User: What surface does this 65-residue minibinder cover on its target, a dehydrogenase from Marinobacterium?

Target: MKIQPKPSIVPLPAPRFLPRRTRTKLLPLEPCVTNSHAFHLNLLKIAYNNLTQQADFKDDQVESVNIEFLNQFASLVEAYEQHQPGAYDQGQDVLVRMVRSYPQYVHLVARDLFWLFGGECLHFMSDEEIGQFQQLDEALSEAEAQQHEVDYLQLRQAVLDPGSDTRH

Starting binder: MNKRELLEILRRLYEQAGSNEAVRAKIRKKIEELETENIDPEPFGRFVRYARVAAREVEKWRASQ

In silico complex, binder last:
Amino acid sequence: MKIQPKPSIVPLPAPRFLPRRTRTKLLPLEPCVTNSHAFHLNLLKIAYNNLTQQADFKDDQVESVNIEFLNQFASLVEAYEQHQPGAYDQGQDVLVRMVRSYPQYVHLVARDLFWLFGGECLHFMSDEEIGQFQQLDEALSEAEAQQHEVDYLQLRQAVLDPGSDTRH
Amino acid sequence: MNKRELLEILRRLYEQAGSNEAVRAKIRKKIEELETENIDPEPFGRFVRYARVAAREVEKWRASQ
């Protein structure tokens, strides 16, 4: 009668799959959206979080190319959050790739992000949209030049949807 | 892209605007703003977006000549 393979002092753990990062963690949203940077960072996080819930990106069915895209997107969110100079080029690359490789999910990305990153992203915007967002950029620049504190969401609503009034 | 490269683009667009004084004035103002400020990523991003829009405006104007 030979001994169990090793009655270790520590019980053997049950066999389990090593996680291969199959459960993508949702990004925490900014609690206060009072400036342009925080507003757009939240839009990026919302788009990322929604993508992780789609069939192509769920843990059980994720192909390596889709994992690589999620990692690219997460890297963009971090780069933008940290004010890295290359974040805008990364944003253009991510959104263009999304339009070309994931057109079924483009609706998850706010139009503000296409404007924010500019460049090739402007090809996917109408002249009317571009004019509206340029108007918003100019209004924000004017407010900052006058050293006014700016509630970006209120300014955005006033410029982009002047007939709509959210009381919240 | 960096500040020097962006200034080169804006100056080229200024020249390409020809006799369109309205477009030239807008571009000149942006050049002056860019030259006088310490740039953090968010305000710099607005300058990059402006340059793309200005390029479209200049192209439309030149095509209409």

Advisor: The site is mostly helical, with some loop residues, and mixes hydrophobic, polar and acidic side chains. All structures and binding effects here are computed rather than measured, so they may be mistaken.

User: What does R46S do, in the binder's third helix?

Advisor: It underperforms the start in silico. Serine removes a positive charge, but neither design has a reliable placement on the target, so contacts cannot explain the result.

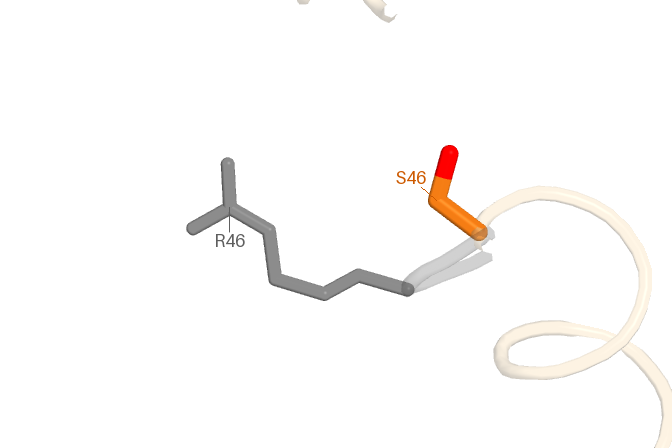
R46S, with no target residue near enough to draw; close-ups show old side chains in gray, new ones in orange and target residues in blue. In every panel, a dashed line is a polar contact in that particular model; the text counts only contacts that most of the models share.

User: And R46E?

Advisor: This mutant also underperforms in silico, again without a dependable pose. Both results hint that arginine is useful here.

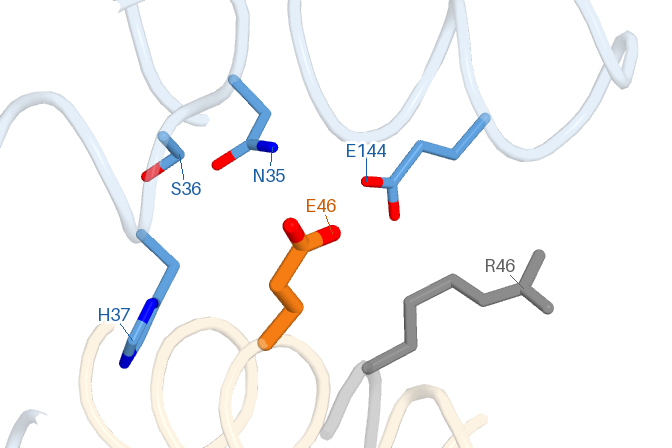
R46E with target Asn35, Ser36, His37 and Glu144.

User: What about P41Q, early in the same helix?

Advisor: It ties with the start in silico. Placement stays uncertain with either proline or glutamine, and the start remains the current lead.

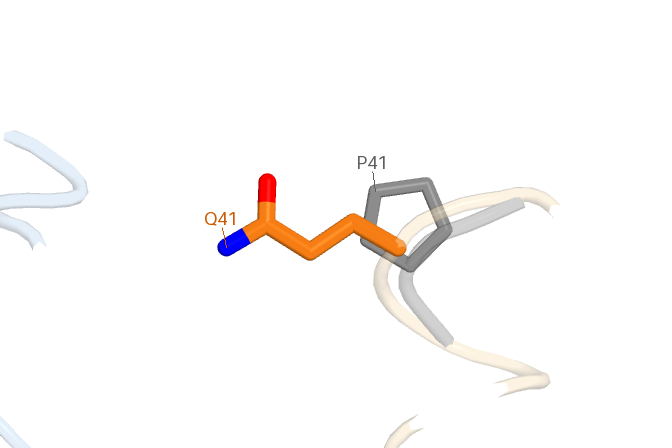
P41Q, with no target residue in drawing range.

User: What happens with G45H?

Advisor: The modelled interface improves, making this the current lead. The binder now has a defined pose, with its His45 against target Tyr88. Histidine offers a ring for aromatic packing, and replacing flexible glycine may also steady the third helix.

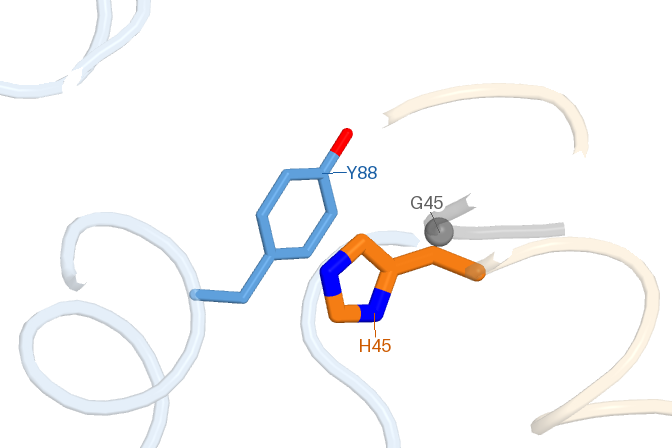
G45H beside target Tyr88.

User: How does M1L+R46Y+V53A fare?

Advisor: The modelled interface deteriorates sharply. In the current lead, Met1 makes a backbone hydrogen bond with target Pro85, and Val53 nestles against target Trp115, Ile130 and Gln134. Binder Arg46 lies along target Asp137 and Leu140, hydrogen-bonds to Ser141 and forms a salt bridge with Glu144. The mutant cannot be placed reliably. Lost charge and reduced hydrophobic bulk are plausible causes, but no single change can be blamed.

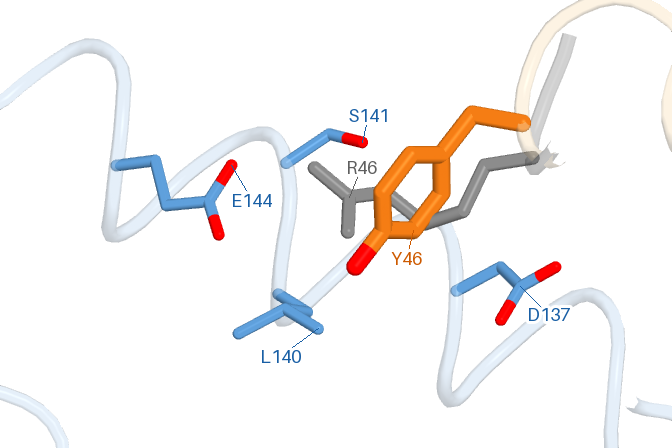
R46Y with target Asp137, Leu140, Ser141 and Glu144.

User: And K60Y, late in the third helix?

Advisor: It underperforms in silico. Binder Lys60 forms a salt bridge with target Asp127, which neutral tyrosine cannot replace. That may be why the pose becomes uncertain.

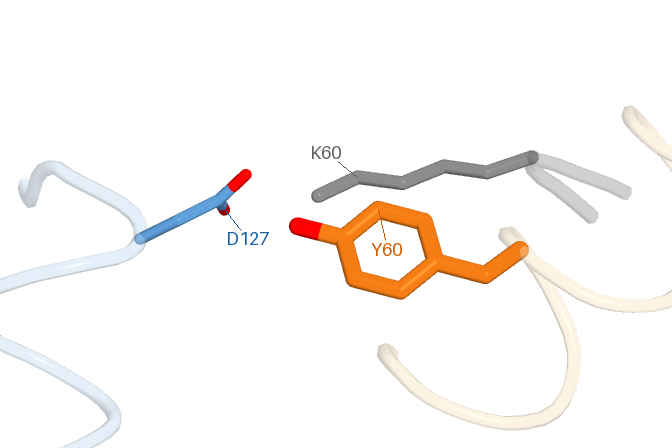
K60Y beside target Asp127.

User: What does V23L do in the second helix?

Advisor: It outperforms the current lead by a wide margin in silico and is kept. Neither side chain consistently meets the target. Elsewhere, binder Lys30 gains a salt bridge with target Glu138 and binder Glu42 a hydrogen bond to target Ser36, while binder Arg56 loses its bond to the backbone of target Leu122. The larger leucine may act indirectly, adjusting how the binder's helices fit together.

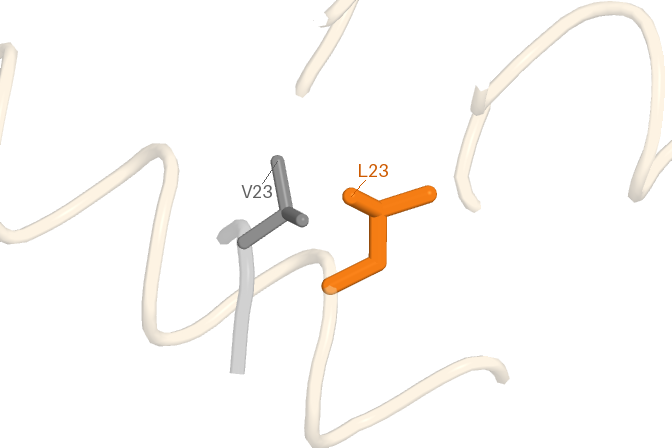
V23L, with no target residue close enough to show.

User: What about R46E on this background?

Advisor: The modelled interface deteriorates severely. Glutamate keeps none of arginine's contacts with target Asp137, Leu140, Ser141 and Glu144, probably because this acidic stretch repels it. Binder Lys30 also loses its salt bridge, Glu42 its hydrogen bond and Arg49 its packing against target Leu116. New contacts from binder Glu42 and His45 do not appear to compensate.

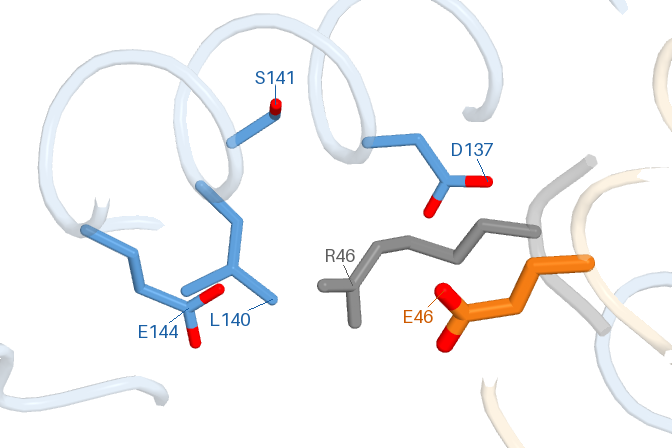
R46E with target Asp137, Leu140, Ser141 and Glu144.

User: And R52E, midway along the third helix?

Advisor: This mutant greatly underperforms in silico. Binder Arg52 rests against target Gly119 and Leu122, pairs with Glu120 and hydrogen-bonds to His123. Glutamate holds no lasting contact, the binder shifts, and its Glu42 loses the bond to target Ser36. Repulsion from target Glu120 may contribute on this background.

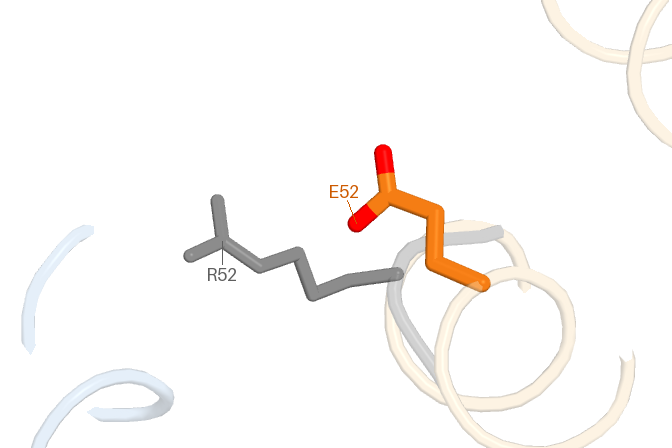
R52E, with no target residue near enough to draw.

User: How does R52A compare?

Advisor: It is level with the current lead in silico and is not kept. Alanine only grazes target Leu122, so arginine's contacts look dispensable. The R52E penalty therefore seems to come from adding glutamate more than from removing arginine.

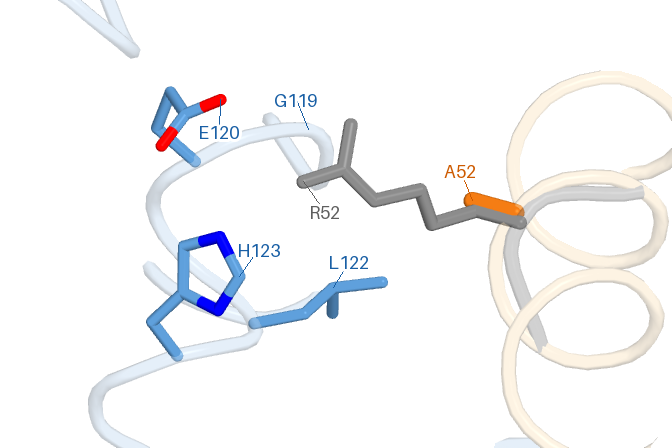
R52A with target Gly119, Glu120, Leu122 and His123.

User: What about nearby Y50F?

Advisor: The modelled interface improves, and the change carries forward. Both rings only brush target Gln134 and Glu138, so the contacts do not explain why removing the hydroxyl helps.

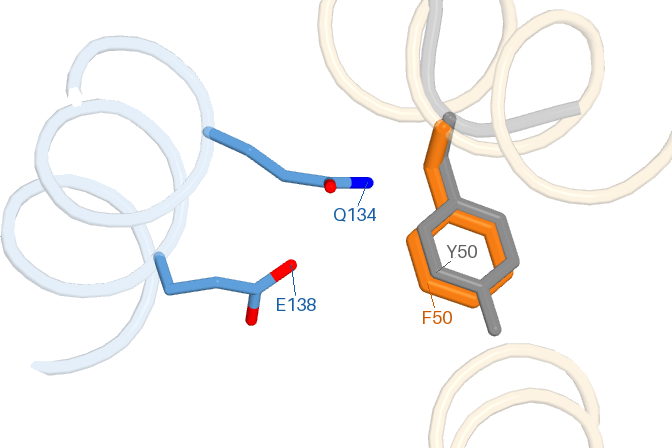
Y50F with target Gln134 and Glu138.

User: What comes of E33Q+E37R+P43G?

Advisor: The mutant outperforms the current lead in silico and replaces it. In a binder loop, Glu37 has no regular partner, whereas Arg37 forms a salt bridge with target Glu142 and leans on Ala145. Binder Gln33, in the second helix, newly skims target Glu142, and Gly43 gives up proline's faint contact with target Glu144. A less negative binder plausibly suits this acidic patch, though the three effects cannot be separated.

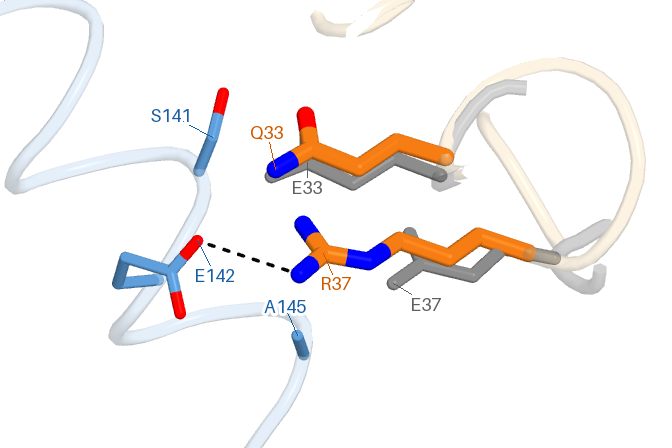
E37R and E33Q with target Ser141, Glu142 and Ala145.

User: And I39L+P41E+R52N?

Advisor: Together they improve the modelled interface, and all join the current lead. Unlike proline, binder Glu41 engages the target, hydrogen-bonding to His83 and lying against Tyr88. Binder Asn52 trades arginine's packing and salt bridge for a hydrogen bond to the backbone of target Gly119. Binder loop position 39 has no persistent contact either way. The new polar contacts may help, but none is tested alone.

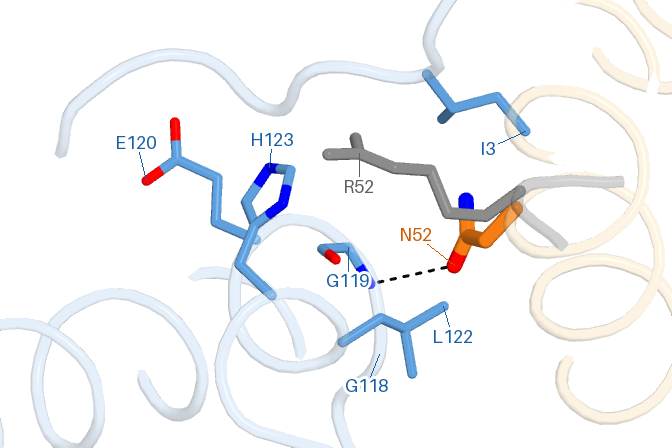
R52N with target residues including Gly119, Glu120, Leu122 and His123.

User: What does L13K do in the first helix?

Advisor: The modelled interface is essentially unchanged. Neither leucine nor lysine holds a contact with the target, and the binder keeps Leu13.

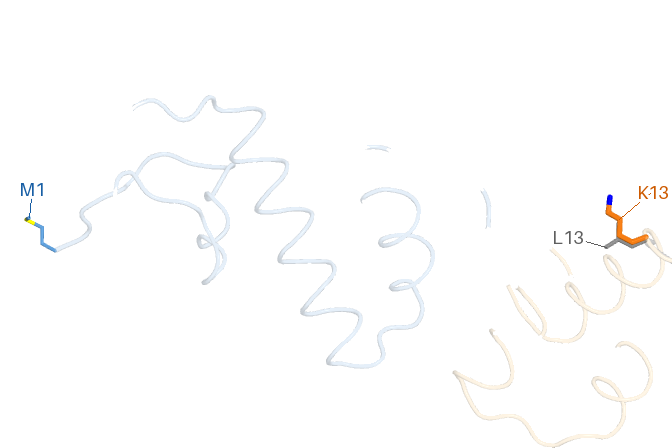
L13K with target Met1.

User: And E59G, in the third helix?

Advisor: It makes no clear difference in silico and is not adopted. Unlike neighbouring Lys60, this binder position has no stable target partner with either residue.

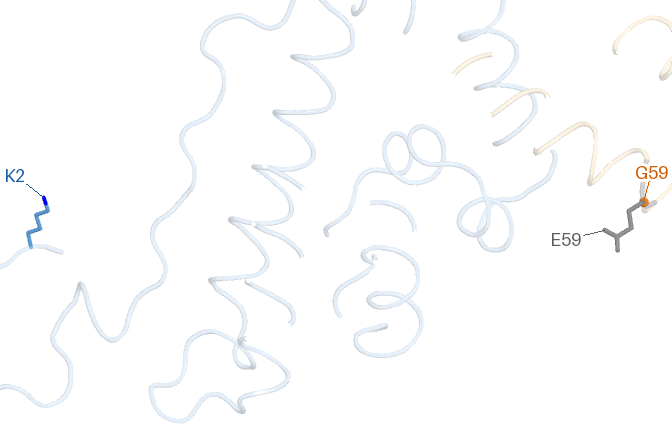
E59G with target Lys2.

User: How does I9E+F47R+N52E fare?

Advisor: In silico it roughly matches the current lead, which stays. Binder position 9, in the first helix, remains unengaged. Where binder Phe47 only grazes target Ser141, Arg47 hydrogen-bonds to it and pairs with target Glu144. Binder Arg37 switches from target Glu142 to Ser141 and Glu144, while binder Arg56 loses its packing against target Leu122, so gains and losses may cancel. Binder Glu52 keeps the bond to target Gly119, suggesting that the cost of glutamate here depends on its surroundings.

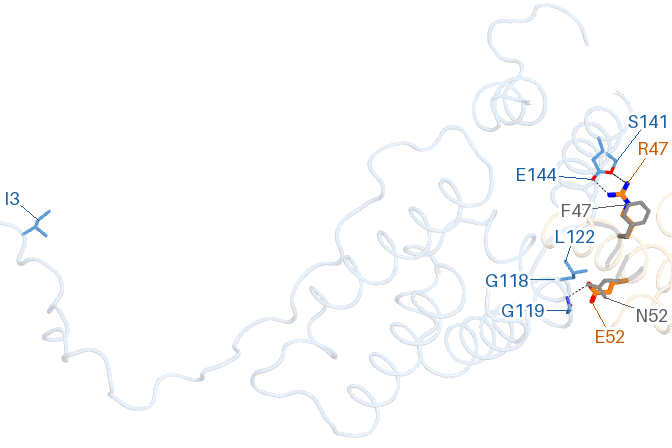
N52E and F47R with target residues including Gly119, Leu122, Ser141 and Glu144.

User: Which design ranks highest overall?

Advisor: The one carrying V23L+E33Q+E37R+I39L+P41E+P43G+G45H+Y50F+R52N. It far outperforms the start in silico, and its interface is predicted with confidence.

Its sequence: MNKRELLEILRRLYEQAGSNEALRAKIRKKIEQLETRNLDEEGFHRFVRFANVAAREVEKWRASQ

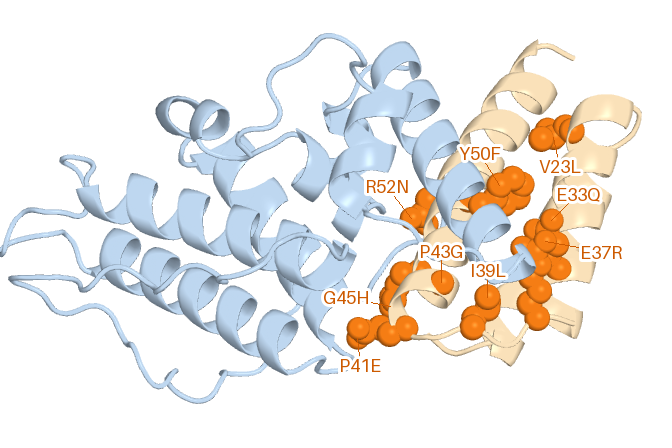
The whole final complex, with the target pale blue, the binder pale orange and side chains that differ from the start as orange spheres.

User: What does this target want from a binder?

Advisor: The predictions favor positive side chains facing the target's acids: binder Arg46 with Glu144, Lys60 with Asp127, Lys30 with Glu138 and Arg37 with Glu142. Arg46 has the strongest support. Binder Arg49 and Arg56 also pair with target Asp137 and Asp127, respectively, though neither is varied.

The third helix carries most of the modelled packing, with histidine at 45 against target Tyr88 and hydrophobic valine at 53 against target Trp115 and Ile130. Binder Glu41 and Glu42 add hydrogen bonds to target His83 and the backbone of His37. Leucine at binder position 23 and phenylalanine at 50 are favored despite little or no direct contact, while position 52 accepts arginine, alanine or asparagine.

The predictions argue against replacing binder Arg46, putting tyrosine at 60 or leaving glycine at 45. Glutamate at 52 is a risk, very costly as a lone change and tolerated only in a later combination.